Side-chain replacements in a minibinder against a DUF3168 protein

An arginine surrounded by acidic binder side chains marks one end of the site on the target, a DUF3168 domain-containing protein from Caulobacteraceae. From there, a largely helical surface runs across a nonpolar patch to a cluster of glutamates. Every structure and binding outcome described here is a computational prediction, not a measurement.

Target sequence: MADIGTEVQKAVEAELRTNTAVSSLFGGTTRIFTNKALPDSVYPHIIIGEDQIVGDDTECSEEDDVTVNVHVWAREETPEEGVLKAKAIAGAIRRALRKQLMLTGFTVDDWTYEGTRHLGDPDGETAHSIVTFTYLTTAD

Starting binder sequence: SMKKEILKILMKMVAPVEDDWSKPENQKLLKEYLEKAKEEVKNSKDKELKKSLEALAKEIKNGENPQDDIDEFTLAVFKQ

Predicted starting complex, target first:
């Protein structure tokens, strides 16, 4: 049985690779990376970031809240166009992940969209958005 | 180009949606920008672009939160 954080990241990646709105932007292989420390050099791309696990093992079934951050990096001819593109990709991610994910060895009991942050790159050339979800999971 | 003109229109839609898409004055602005986008797309042969714009138009007409359909139309524009 893999670690719950790893299983959530795998399920998120699988969902995004099969989502038509997300995958159609890449013209080929969807550029999705997991736990990549630095942005890729080819835009757009998606980084599934580190998760945060909060468990409650004392009085209930073995339940964990797993929070995942999904990063979007996008560029266009102007910074403003890049922001539009990052926002649109983030929206597609939000719609794809707002559901019960299918995990190996765990069951997702609830899902919460925590929000989306739209950040500027210090260089002003690259748009960065972060989509955050929390999944309530129980070990099977 | 059609792409550049549509992107300018989409940039203008950001403020009224982020302020409060449900306010009557913002719904009026969104309808005005929608009509400009329809004119730009009028002669396009791109079926996905037209379909996504038709979905956005329906949502604006119904006075509903247009953000999801704006996002889908934006994606279709960037595929140009």
């Amino acid at each position: 049985m893999a670690d719950i954080g790893t299983e959530v990241q795998k399920a998120v990646e699988a969902e995004l690779r099969t989502n038509t709105a997300v995958s159609s932007l890449f013209g080929g292989t969807t550029r999705i990376f997991t736990n990549k420390a630095l942005p890729d050099s080819v835009y757009p791309h998606i980084i599934i970031g580190e998760d945060q696990i909060v468990g409650d093992d004392t009085e209930c079934s073995e339940e964990d809240d797993v929070t995942v951050n999904v990063h979007v990096w996008a560029r266009e001819e102007t910074p403003e166009e890049g922001v539009l593109k990052a926002k649109a990709i983030a929206g597609a991610i939000r719609r794809a992940l707002r559901k019960q994910l299918m995990l190996t060895g765990f069951t997702v009991d609830d899902w919460t969209y925590e929000g989306t942050r739209h950040l500027g790159d210090p260089d002003g050339e690259t748009a960065h958005s972060i989509v955050t979800f929390t999944y309530l999971t129980t070990a099977d | 180009s059609m792409k550049k003109e549509i992107l300018k229109i989409l940039m203008k839609m950001v403020a009224p949606v982020e302020d409060d898409w449900s306010k009557p004055e913002n719904q009026k602005l969104l309808k005005e920008y929608l009509e400009k986008a329809k004119e730009e797309v009028k002669n396009s042969k791109d079926k996905e672009l037209k379909k996504s714009l038709e979905a956005l138009a329906k949502e604006i007409k119904n006075g509903e939160n247009p953000q999801d359909d704006i996002d889908e139309f934006t994606l279709a524009v960037f595929k140009q």

That arginine is the target's Arg95. The 80-residue binder meets it and the nonpolar patch with helix 4, while helix 1 lies over the target's Glu81 and Leu84. Each round makes one replacement in the running best, initially the starting binder.

Round 1 tests D71Q in helix 4, where the binder's Asp71 rests against the target's Ala88 and forms a salt bridge with Arg95. Predicted affinity is lower. Gln71 keeps the Ala88 contact but offers Arg95 only a hydrogen bond, and the binder's Asp68 loses its salt bridge to Arg94. A neutral amide is probably a poorer partner for this positive surface.

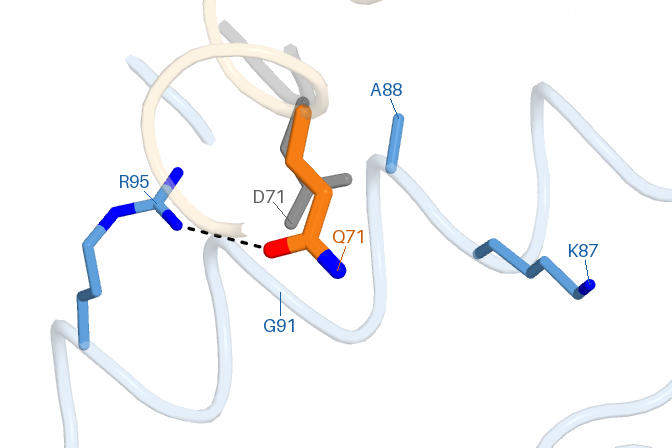
D71Q near the target's Ala88 and Arg95, with the old side chain in gray, the new one in orange and target residues in blue. The close-ups each come from a single predicted structure, whose polar contacts are dashed; only those that persist from model to model count as bonds in the text.

Round 2 replaces the same Arg95-paired aspartate with leucine, D71L. The variant is expected to be a much weaker binder. No reliable binding arrangement emerges, but leucine can neither pair with arginine nor hydrogen-bond to it, which may explain the loss.

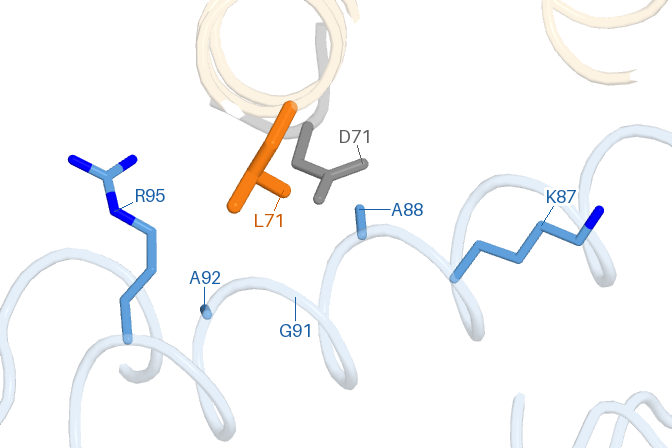
D71L with the target's Lys87, Ala88 and Arg95.

In round 3, D71E lengthens that aspartate, still beside Ala88 and Arg95, by one methylene. Predicted affinity is higher, and Glu71 enters the running best. It retains both partners and adds a salt bridge to the target's Arg94, suggesting that extra reach lets the carboxylate serve both arginines.

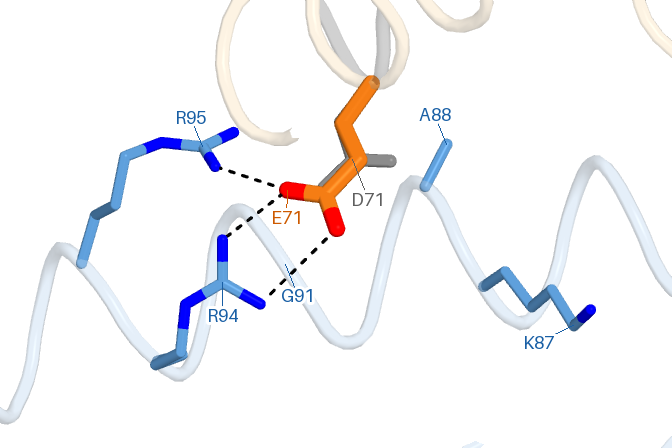
D71E with the target's Ala88, Arg94 and Arg95.

Round 4 applies E71I to the glutamate now touching Ala88 and bridging Arg94 and Arg95. A much weaker binder is expected. Ile71 touches the target's Ala88 and Gly91 but forms no salt bridge, and other contacts lapse, including the hydrogen bond from the binder's Lys79 to Ser24. Nonpolar contact here seems a poor substitute for charge pairing.

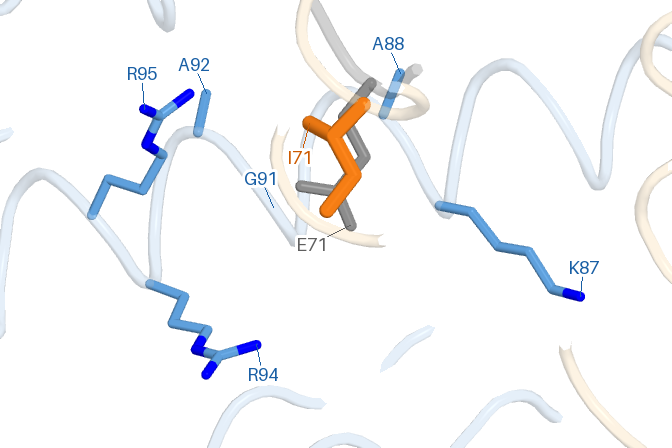
E71I with the target's Ala88, Gly91, Arg94 and Arg95.

Round 5 tests L75W, one turn along helix 4, where Leu75 nestles against the target's Leu25, Ala88 and Ile89. Predicted affinity is lower. Trp75 keeps Leu25 but leaves Ala88 and Ile89, instead touching Ala21 and hydrogen-bonding to its backbone and to Ser24. Some contacts form elsewhere, but the binder's Asp68 separates from Arg95. The indole appears to fit poorly where leucine sat, shifting the interface.

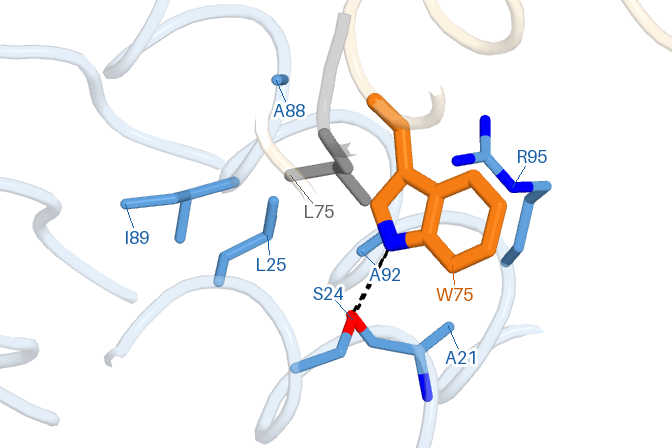
L75W with the target's Ala21, Ser24, Leu25, Ala88 and Ile89.

Round 6 makes L10P in helix 1, at a leucine that only grazes the target's Leu84. This variant is expected to be a much weaker binder, and it has no dependable modelled placement. Proline lacks the backbone NH that a helix needs, so a distorted helix is a likelier cause than the loss of so slight a contact.

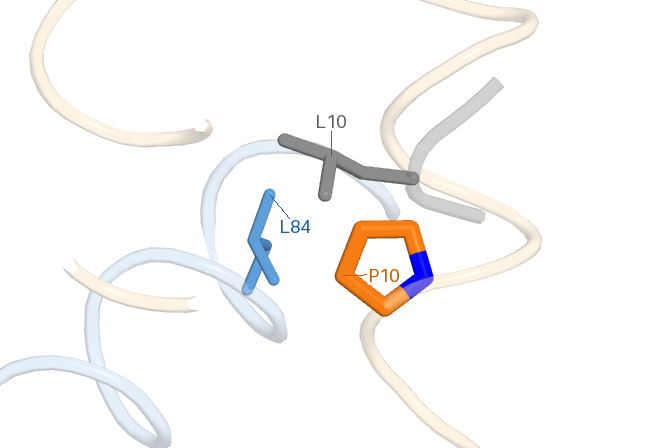
L10P beside the target's Leu84.

Round 7 exchanges the binder's Leu75, with its Leu25, Ala88 and Ile89 contacts, for asparagine, L75N. Predicted affinity is much lower. Asn75 still touches Leu25 and Ala88 but not Ile89, and the binder's Glu71 comes away from Ala88. Although similar in size to leucine, the polar amide probably pays a price for shedding water against a nonpolar patch.

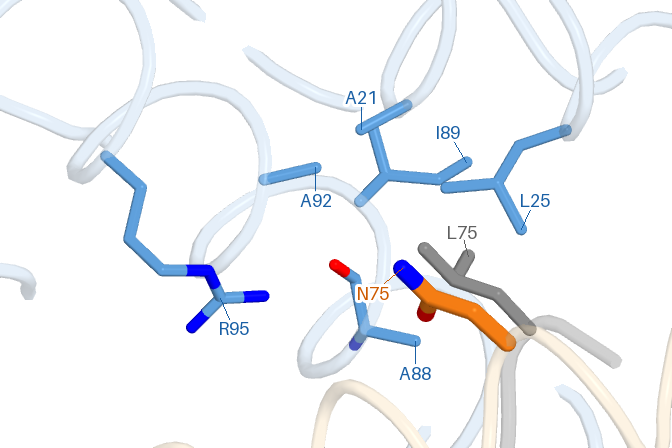
L75N with the target's Leu25, Ala88 and Ile89.

In round 8, K4R alters a helix 1 lysine that forms salt bridges with the target's Glu77 and Glu81 and lies against the latter. The result is expected to be a weaker binder. Arg4 preserves the salt bridges and also leans on Glu77, while the binder's Met11 loses Glu81. These small changes do not clearly explain the outcome.

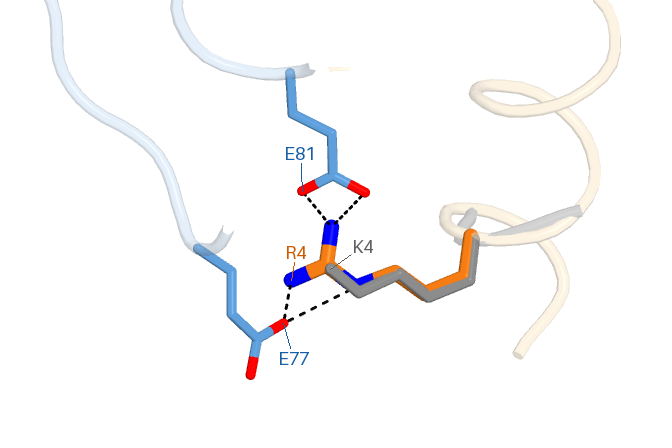
K4R with the target's Glu77 and Glu81.

Round 9 tests L10I at the binder leucine that brushes Leu84. Predicted affinity is essentially unchanged, and Leu10 stays. Ile10 makes firmer contact with the target's Leu84, but the position appears too peripheral for this difference to matter.

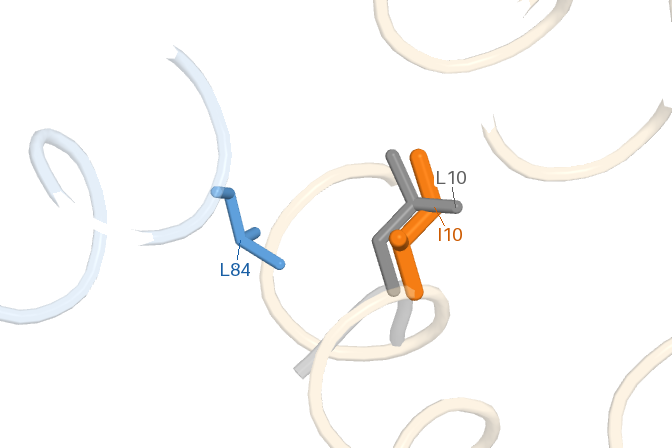
L10I beside the target's Leu84.

Round 10 introduces M11E, where the helix 1 methionine lies across the target's Glu80, Glu81 and Leu84. The variant is expected to bind about as well as the running best, which keeps Met11. Glu11 holds on to Glu80 and Leu84 while bringing its negative charge close to Glu81. Solvent may screen the repulsion, though the contacts alone do not explain the tolerance.

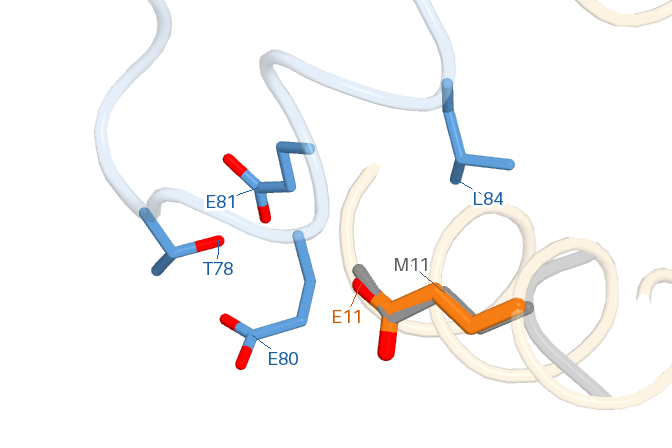
M11E with the target's Glu80, Glu81 and Leu84.

Round 11 makes F78V in helix 4, whose Phe78 sits among the target's Glu76, Glu81, Leu84 and Lys85. Predicted affinity is much lower, and the complex cannot be modelled with confidence. Valine is probably too short to replace a ring that covers Leu84 and, presumably, the aliphatic parts of the charged side chains.

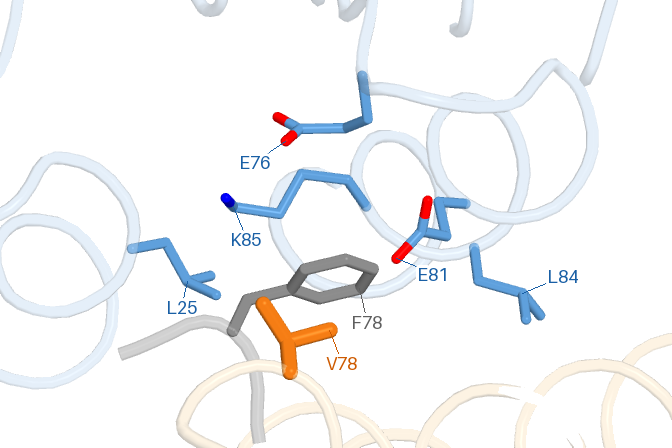
F78V with the target's Glu76, Glu81, Leu84 and Lys85.

Round 12 tests D68Y, at a helix 4 aspartate that lies against the target's Arg95 and forms salt bridges with it and Arg94. A much weaker binder is expected. Tyr68 touches Arg95 but cannot form the salt bridges, and the binder's Leu75 and Lys79 lose Ile89 and Ser24, respectively. The charge pairing may help seat the whole helix.

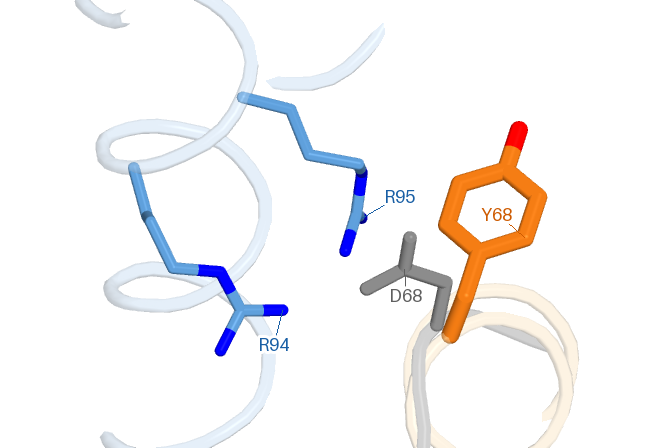
D68Y with the target's Arg94 and Arg95.

In round 13, L7E replaces a helix 1 leucine resting against the target's Glu81. Predicted affinity is much lower, with no trustworthy bound structure. Repulsion from Glu81 is plausible, but the similar replacement at position 11 is tolerated, so Leu7 may also be more buried or help hold the binder's helices together.

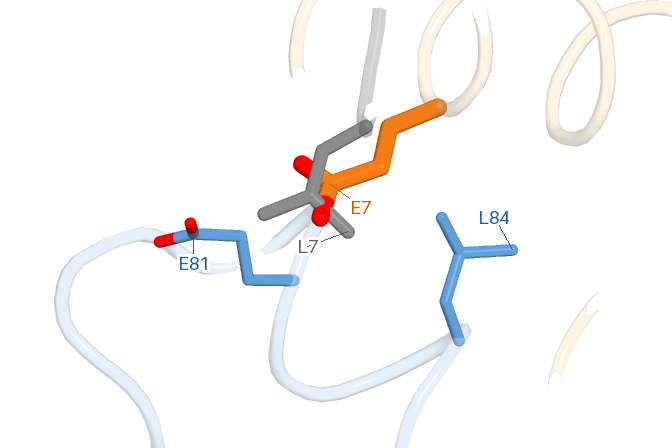
L7E with the target's Glu81 and Leu84.

Round 14 tests P16L, at a helix 1 proline with no persistent target contact. The variant is expected to be a stronger binder and becomes the running best. Leu16 makes no lasting contact either, but the binder's Leu7 and Leu10 settle against the target's Leu84 as Met11 leaves it. The benefit is presumably indirect, perhaps because removing proline makes the helix more regular.

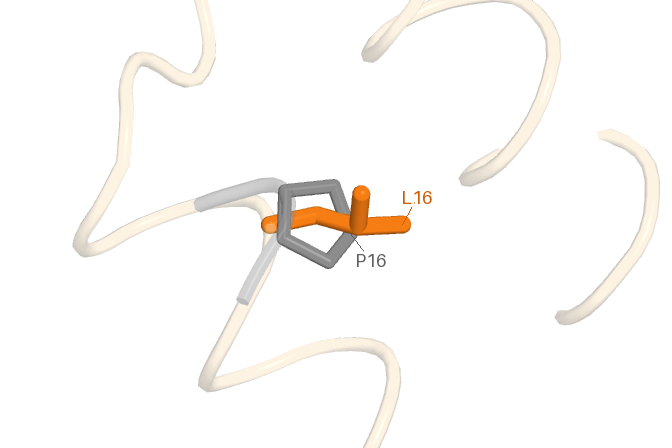
P16L, with no target residue close enough to be drawn.

Round 15 puts phenylalanine in place of the binder leucine touching Leu25, Ala88 and Ile89, L75F. Predicted affinity is much lower. Phe75 lies against the target's Ala21 and Leu25, abandoning Ala88 and Ile89, and the binder's Asp68 loses its Arg94 salt bridge. New contacts from the binder's Gln80 to Ser24 and Gly27 evidently do not compensate. The ring seems displaced much as tryptophan is, but lacks the hydrogen bonds that may soften the larger residue's penalty.

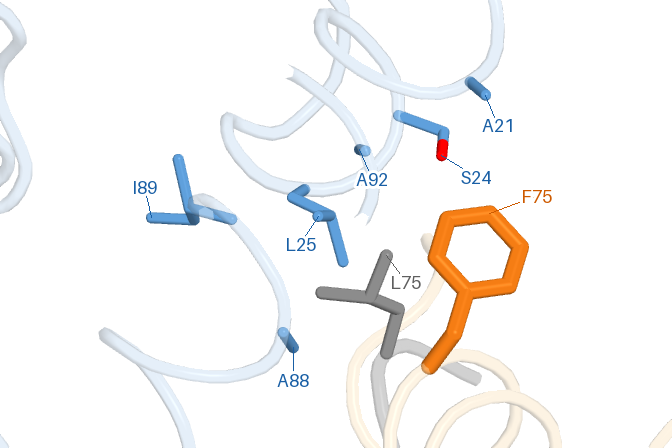
L75F with the target's Ala21, Leu25, Ala88 and Ile89.

Round 16 applies L75K to the same leucine on the Leu25, Ala88 and Ile89 patch. This variant is expected to be a much weaker binder, and its position on the target is unresolved. A positive charge probably suits neither the nonpolar patch nor the nearby Arg95.

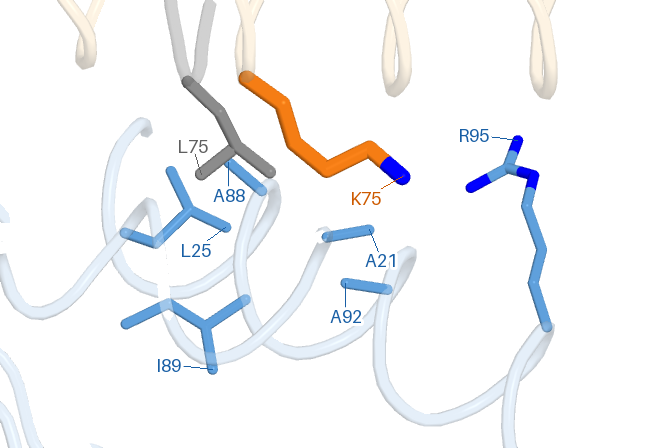
L75K with the target's Leu25, Ala88, Ile89 and Arg95.

Round 17 tests E71Y, replacing the binder glutamate that touches Ala88 and pairs with Arg94 and Arg95. Predicted affinity is much lower. Tyr71 lies against the target's Lys87 and Ala88 without salt bridges, while the binder's Asp68 loses Arg94 and its Leu7 and Leu10 leave Leu84. As with the other neutral residues here, the missing charge is the likely cause, and bulk may add to it.

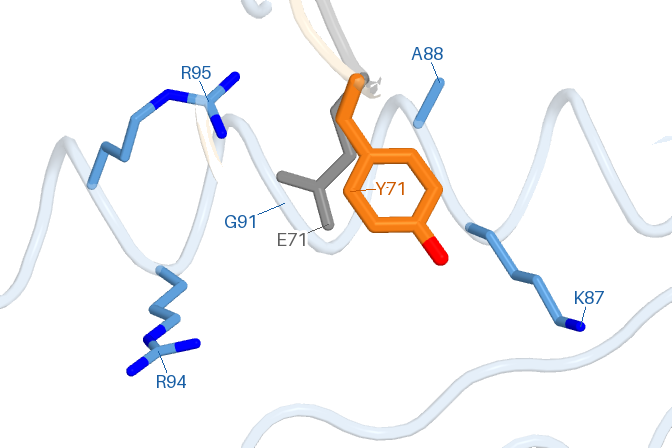
E71Y with the target's Lys87, Ala88, Arg94 and Arg95.

The best design overall carries D71E and P16L. Its interface is modelled with confidence, and it is expected to be a much stronger binder than the starting design.

Final binder sequence: SMKKEILKILMKMVALVEDDWSKPENQKLLKEYLEKAKEEVKNSKDKELKKSLEALAKEIKNGENPQDDIEEFTLAVFKQ

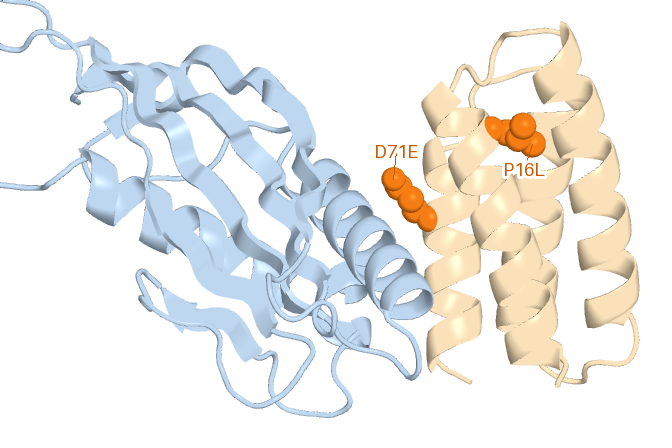
The final complex, with the target in pale blue, the binder in pale orange and the side chains that differ from the start as orange spheres.

The predictions favor a binder whose helix 4 meets the target's Arg94 and Arg95 with acidic side chains, aspartate at 68 and glutamate at 71. Neutral replacements lower predicted affinity at both positions, especially nonpolar or aromatic ones. On the patch formed by Leu25, Ala88 and Ile89, leucine at binder position 75 is preferred to every aromatic, polar or charged alternative tried. Position 78 favors phenylalanine over the much smaller valine. The binder's Glu18, Glu72, Thr74 and Lys79 also contact the target, but their contributions are untested.

On helix 1, the predictions favor lysine over arginine at position 4, facing the target's Glu77 and Glu81, and leucine over glutamate at 7, against Glu81 and Leu84. Position 10 accepts leucine or isoleucine, and position 11 methionine or glutamate. Proline is disfavored at both 10 and 16, even though position 16 lies outside the interface.